User: What surface does the binder cover on this target, a NUDIX hydrolase domain-like protein from Mucorales?

The target sequence is EYGLTAREGRANNTVDENGIRQVAGCLPIDPINHRFLLITSTSDKNVWVIPKGGWEQDETVRQAAMRETWEEAGVKGPLTRHIGTFVEKAREGGIRAHHWIYEMEIREVAQRFPEEHKRERRW

The starting binder, a nanobody, is EVQLQASGGGLVQAGGSLRLSCAASRSLSDFANLGWYRQAPGKQRELVASILLGGFKVYPDSVKGRFAISRDNAENTVYLQMNSLKPEDTAVYYCNTVDFADRPFWGQGTQVTVSS

Computed backbone of the complex, before any changes:
Amino acid sequence: EYGLTAREGRANNTVDENGIRQVAGCLPIDPINHRFLLITSTSDKNVWVIPKGGWEQDETVRQAAMRETWEEAGVKGPLTRHIGTFVEKAREGGIRAHHWIYEMEIREVAQRFPEEHKRERRW
Amino acid sequence: EVQLQASGGGLVQAGGSLRLSCAASRSLSDFANLGWYRQAPGKQRELVASILLGGFKVYPDSVKGRFAISRDNAENTVYLQMNSLKPEDTAVYYCNTVDFADRPFWGQGTQVTVSS
Repeated sequence: EYGLTAREGRANNTVDENGIRQVAGCLPIDPINHRFLLITSTSDKNVWVIPKGGWEQDETVRQAAMRETWEEAGVKGPLTRHIGTFVEKAREGGIRAHHWIYEMEIREVAQRFPEEHKRERRW
Repeated sequence: EVQLQASGGGLVQAGGSLRLSCAASRSLSDFANLGWYRQAPGKQRELVASILLGGFKVYPDSVKGRFAISRDNAENTVYLQMNSLKPEDTAVYYCNTVDFADRPFWGQGTQVTVSS
């Protein structure tokens, strides 16, 4: 069940036992038309990115991936596989965050969605 | 912080081929997205090809089947092979990377001109 309001703030973000921030997101796929759905970057509207954001403490990583994809891209569907967990390195060395990326099969494309004013969808 | 150096552009006749190169100052594994964009005069910059996490490659219909993006991790270089070039492909081509914090970095463009 998804609302039209995005969650904000990082106070409730999940960290691992070493204090490393956890991020979740999806690559949304339209298997019928053989297309990926991407979104525009909020920092540069020319740039196409996948939806992802912080994994919050009150959800599983898969729930976070689906929620961030709903909030940023306005699509829903089952997660079909774990693409990978990727390491964001800190500038000084070490690890700044882990990014959990799942493949999502798009079942529903909404007309309205939480970040529709910040994001444009790109097929 | 991140420097991207694009090269390989030039003048080519329709039907010809070019290969663009983009050398990065950092390991390509530091980035979530690698890509090429282009901008013709009076038009918006548009995606031409991208390599996403997991190795998935994305192309718009206008270039699909004619252009191929690839990467060489040892050389920290992203390539765009452009075949069957058309006058409509004339543009400045920019390489782009996006780090895991969704920060984009742009190279300076390289001009591709396709004559009929």

Expert: It covers a set of strands and adjoining loops. The target's L27, F36, L38, I83, F86 and I101 provide hydrophobic surface on the strands, as do V47, W48 and V49 in a loop. Its charged residues at the site include D44, K52, E88, K89 and R96. The nanobody uses all three of its binding loops, the CDRs, and part of its framework.

Every structure and binding outcome here is computed rather than measured. Numbering is sequential along each chain, with no antibody scheme. Each candidate is compared with its parent, the best design so far.

User: Do F56->I and N96->D together hurt the nanobody's binding?

Expert: Yes, predicted binding suffers greatly. In CDR2, F56 lies against the target's L27, F36 and I83, whereas isoleucine only grazes the surface. In CDR3, N96 brushes target V47, and aspartate finds no lasting contact. Framework residues Y37 and L47 also lose their hold on the target's V47 and W48. Either substitution could be responsible, and neither is kept.

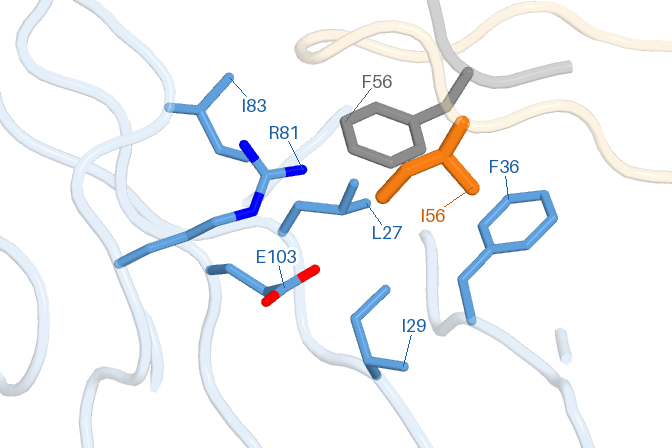
F56->I near target L27, F36 and I83, with the old side chain gray, the new one orange and target residues blue. In every panel, a dashed line is a polar contact in that particular model; only those that persist from model to model count as bonds in the text.

User: Is L52->S tolerated without loss of affinity?

Expert: No, predicted affinity falls sharply. L52 in CDR2 rests on the target's L27 and L38, and with serine the nanobody cannot be placed reliably. A small polar side chain probably covers those leucines poorly.

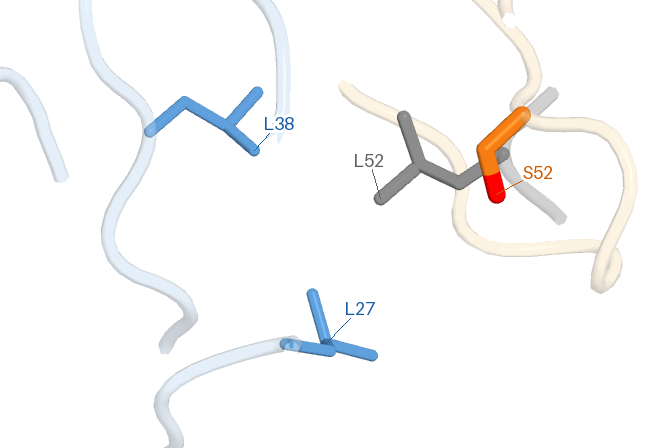
L52->S beside target L27 and L38.

User: Does the P104->D variant hold on to the target more tightly?

Expert: Seemingly not; its modelled grip loosens greatly. P104 in CDR3 skims the target's S43, D44 and V47. Aspartate contacts V47 but brings a negative charge close to D44, so repulsion is a plausible cause. Binder Y37 also loses its packing against target V47 and its hydrogen bond to the W48 backbone.

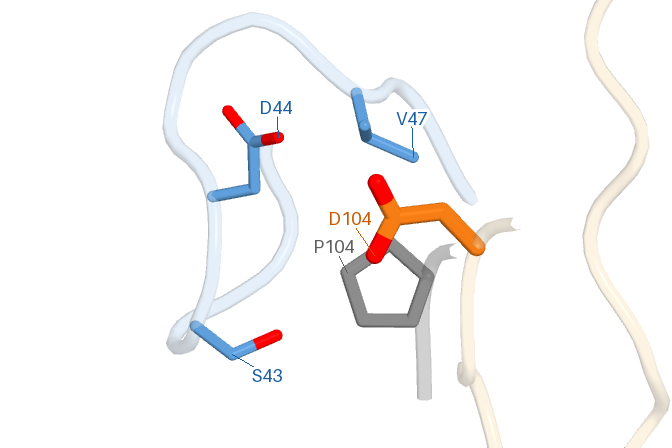
P104->D beside target S43, D44 and V47.

User: Does combining N33->K with G54->E hurt binding?

Expert: Yes, severely, according to the prediction. N33 in CDR1 hydrogen-bonds to the target's W48 backbone, and G54 in CDR2 lightly touches its I83 and F86. The candidate has no dependable bound arrangement. A charge beside that hydrophobic surface may be costly, but the effects of the two substitutions cannot be separated.

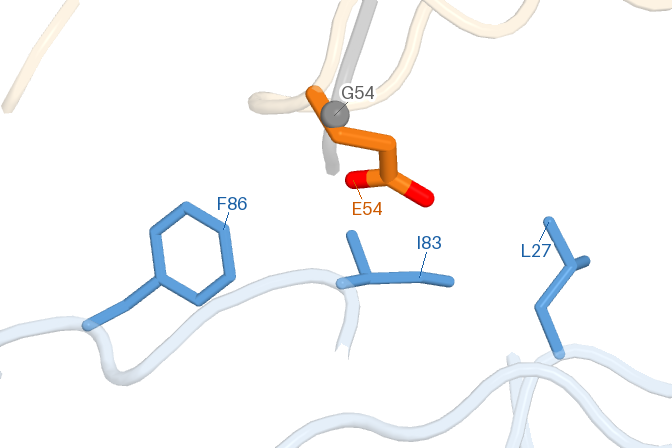
G54->E near target L27, I83 and F86, with the candidate laid onto the parent's pose.

User: Is F56->A tolerated without loss of affinity?

Expert: Yes, predicted affinity is about unchanged. Alanine keeps the contact with target F36 while giving up L27 and I83, so the aromatic ring appears dispensable. With no gain, the starting design remains the parent.

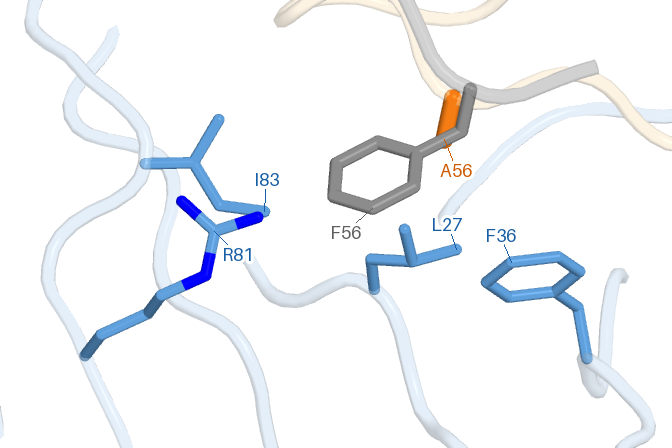
F56->A among target L27, F36, R81 and I83.

User: Does the candidate with L52->V and F56->W hold on more tightly?

Expert: Seemingly not; its predicted grip is much looser. Valine contacts target F36 in place of L27 and L38. Tryptophan lies against the target's L27, I29 and F36 and hydrogen-bonds to E103, but binder Y37 and L47 lose their contacts with the target's V47 and W48. Reshaping CDR2 may shift the nanobody at the framework's expense.

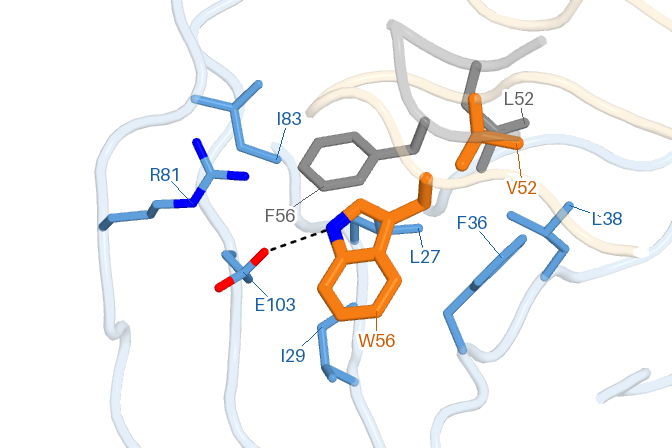
L52->V and F56->W near target L27, I29, F36, L38 and E103.

User: Do D30->E and G54->F hurt binding?

Expert: No, predicted binding is essentially unchanged. D30 in CDR1 forms a salt bridge with target K89, which glutamate does not maintain. Phenylalanine settles against target F86, and binder L53 gains contact with the target's I50 and I83. The changes may offset each other or each matter little, and the parent stays.

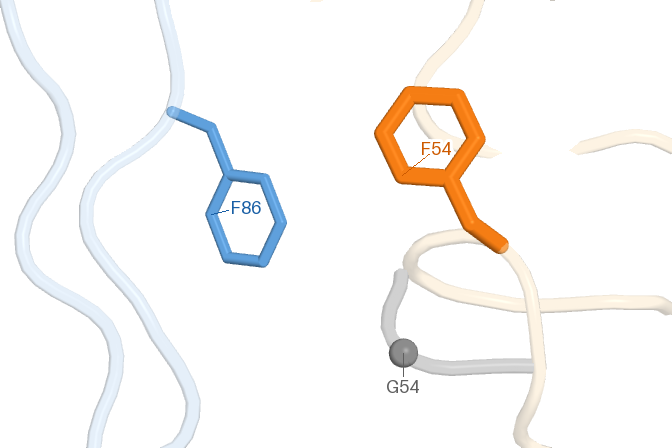
G54->F beside target F86, with the parent laid onto the new pose.

User: Are D30->Q and D102->S tolerated without loss of affinity?

Expert: Yes, computed affinity holds about level. Glutamine drops the salt bridge to target K89, and serine in CDR3 trades the one to target K52 for glancing contacts with S41, S43 and K52. Neither bridge seems essential, perhaps because water competes well for these charges.

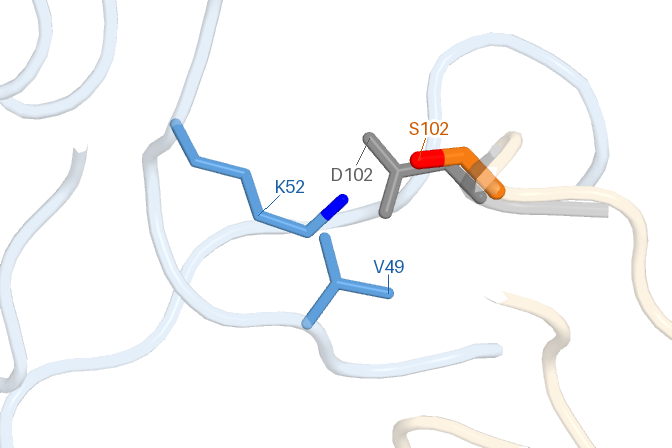
D102->S near target V49 and K52.

User: Does the variant with G54->A and F100->Y hold on more tightly?

Expert: Seemingly not; its modelled grip stays similar. Alanine, like glycine, only brushes the target's I83 and F86. In CDR3, tyrosine preserves the packing against target F86, E88 and H99 and the backbone hydrogen bond to K52. Its added hydroxyl finds no evident partner.

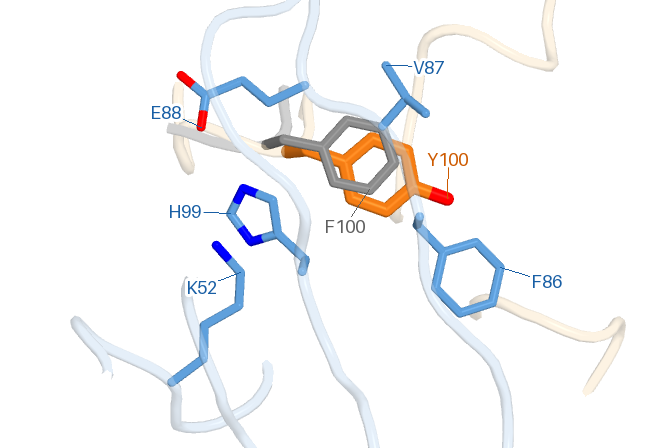
F100->Y among target K52, F86, E88 and H99.

User: Does G54->L alone hurt binding?

Expert: Yes, the predicted loss is large. Leucine packs against target I83, which glycine scarcely reaches. The contacts do not explain the loss, and size alone is unlikely to, since phenylalanine is tolerated here alongside D30->E.

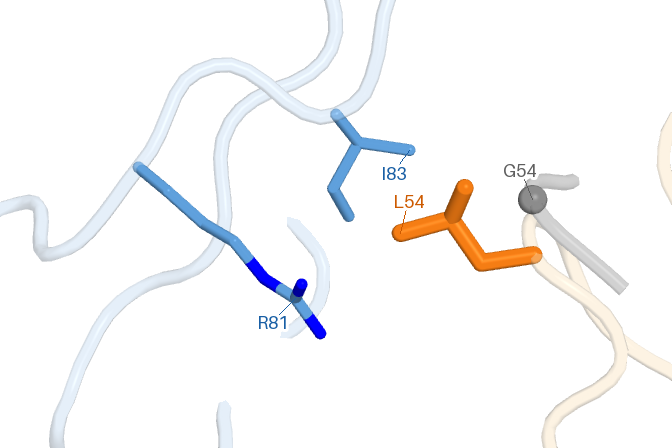
G54->L beside target R81 and I83.

User: Is L53->Q tolerated without loss of affinity?

Expert: Yes, expected affinity is much the same. This CDR2 position rests on the target's F86 and I101 with either side chain, so glutamine's methylene groups may stand in for leucine. The starting design is still the parent.

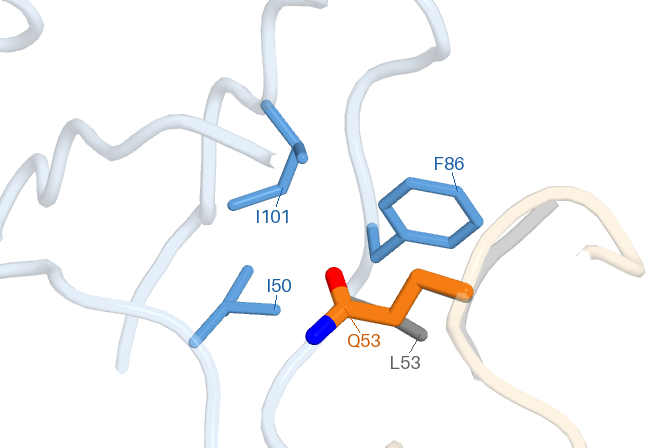
L53->Q near target I50, F86 and I101.

User: Does the A101->S variant hold on more tightly?

Expert: Seemingly yes, its predicted grip improves. A101 in CDR3 only grazes target E88, whereas serine hydrogen-bonds to the target's E88 and R96. A small hydroxyl side chain probably suits this charged spot. The gain comes even though binder D30 loses its salt bridge to target K89, and this candidate becomes the parent.

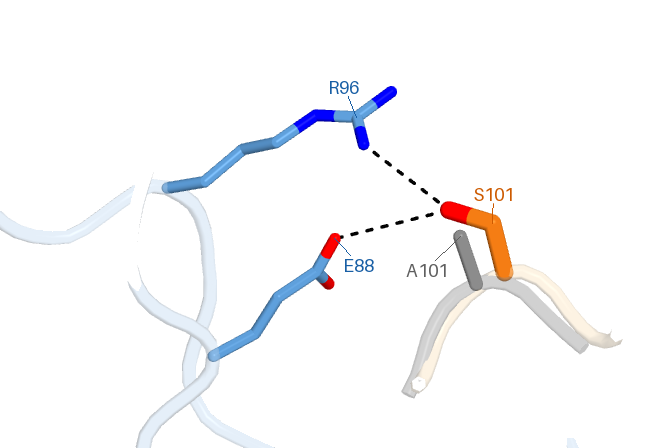
A101->S beside target E88 and R96.

User: On that parent, does G54->R hurt binding?

Expert: Yes, predicted binding weakens. Arginine lies against target F86, which glycine only skims, and the bridge from binder D30 to target K89 returns. However, binder V58 loses contact with target L38. CDR2 may sit less comfortably, though these mixed changes give no clear explanation. Glycine stays.

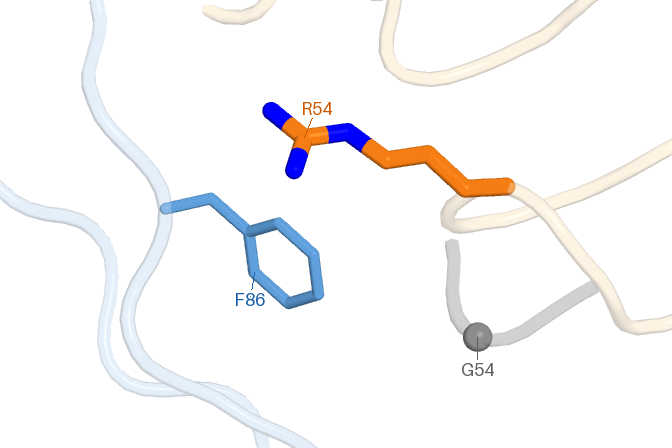
G54->R beside target F86, with the parent laid onto the new pose.

User: Are L52->M and D102->G tolerated without loss of affinity?

Expert: No, predicted affinity drops. Methionine retains leucine's contact with target L38. Glycine keeps a backbone hydrogen bond to target S41 but cannot form the salt bridge to K52. Binder F56 also leaves target F36, although P104 gains contact with the target's D44 and V47. Since serine at 102 is tolerated in an earlier pairing, the missing bridge may not be the whole cause.

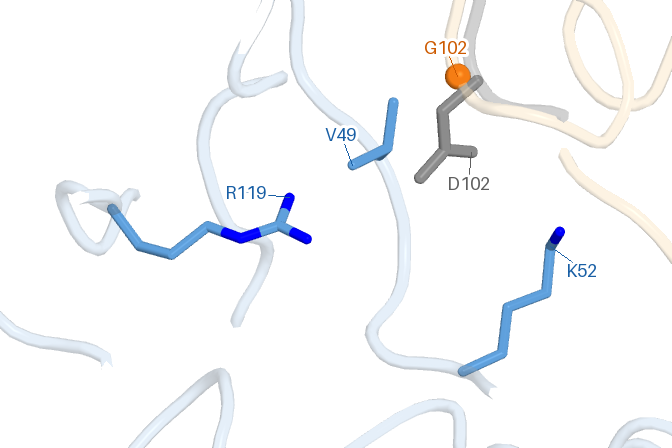
D102->G near target V49, K52 and R119.

User: Does the N96->F variant hold on more tightly?

Expert: Seemingly not; its computed grip weakens drastically. Asparagine lightly touches target V47, while phenylalanine makes no stable contact with the target. Binder Y37 loses both target V47 and the hydrogen bond to the W48 backbone, and binder L47 comes off W48. The damage therefore looks indirect.

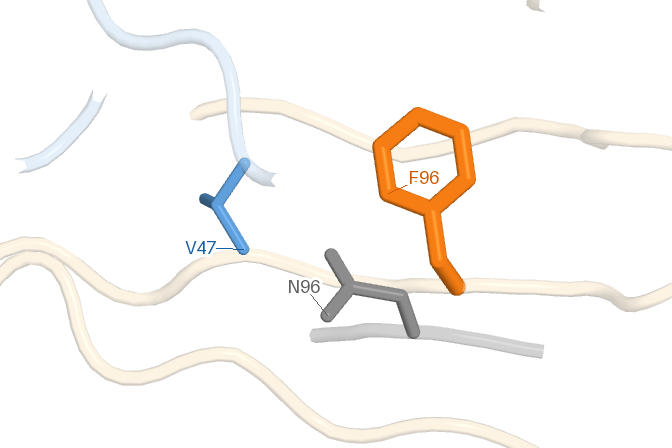
N96->F beside target V47.

User: Does N96->Q hurt binding?

Expert: Yes, predicted binding is far weaker. Glutamine gives up the light touch on target V47, and the same framework contacts vanish. They also vanish with phenylalanine and in the candidate carrying aspartate. This suggests that asparagine's particular length and neutral amide help seat the framework against the target loop.

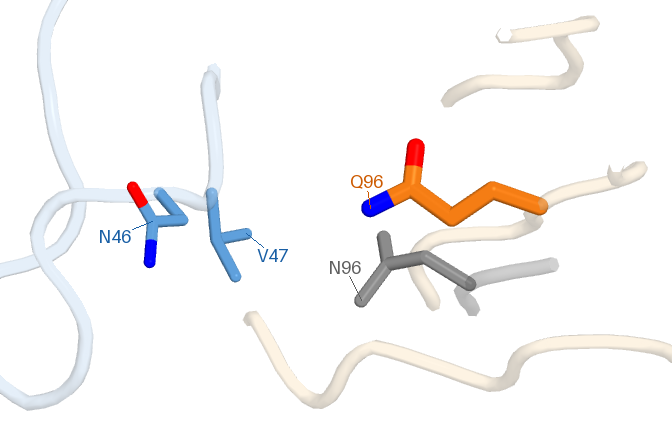
N96->Q beside target N46 and V47.

User: Are N33->A and L53->M tolerated without loss of affinity?

Expert: Yes, and predicted affinity even improves. Alanine gives up the hydrogen bond to the target's W48 backbone. Methionine keeps leucine's contacts with target F86 and I101 and also reaches I50 and K52. Elsewhere, binder V58 gains target W48 and P104 gains target D44 and V47, while binder W106 loses its hydrogen bond to D44. The longer, flexible methionine may fit the surface better, but neither substitution is tested alone. Both are carried forward.

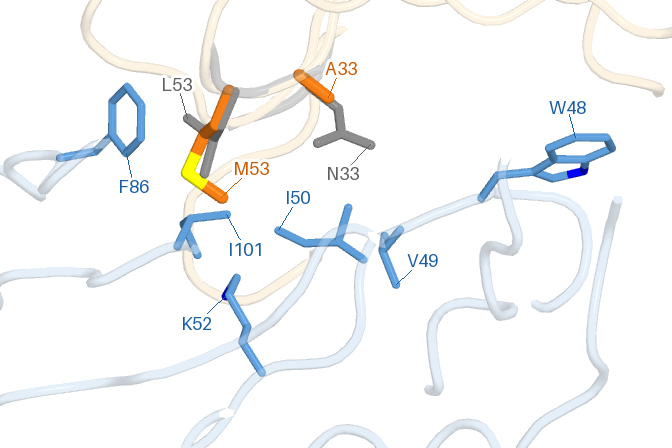
N33->A and L53->M near target W48, I50, K52, F86 and I101.

User: Which design is best overall?

Expert: The one carrying N33->A, L53->M and A101->S. It is predicted to bind better than the starting nanobody, with moderate confidence in the modelled interface.

Its sequence is EVQLQASGGGLVQAGGSLRLSCAASRSLSDFAALGWYRQAPGKQRELVASILMGGFKVYPDSVKGRFAISRDNAENTVYLQMNSLKPEDTAVYYCNTVDFSDRPFWGQGTQVTVSS

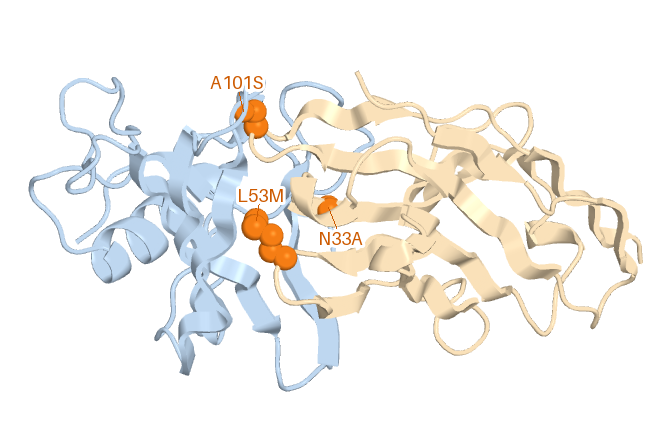
The final complex, with the target pale blue, the binder pale orange and the side chains that differ from the start as orange spheres.

User: What does this target want from a binder?

Expert: The predictions favor hydrophobic coverage of its strands. Binder L52 meets target L38, M53 spans the target's I50, K52, F86 and I101, and F56 and V58 cover the area around target F36. Leucine is the safest choice at 52, since every candidate replacing it fares worse. Methionine at 53 is favored together with alanine at 33. Position 56 accepts alanine, and either phenylalanine or tyrosine serves at 100, against the target's F86, E88 and H99.

They also favor serine at binder position 101, near target E88 and R96, although its hydrogen bonds are not among the final design's steady contacts. The salt bridges from binder D30 and D102 appear less important.

Finally, the predictions favor keeping framework Y37 and L47 against the target's V47 and W48, with asparagine retained at binder position 96. They argue against aspartate at 104 near target D44, serine at 52, and leucine or arginine at 54, where glycine is the safe choice.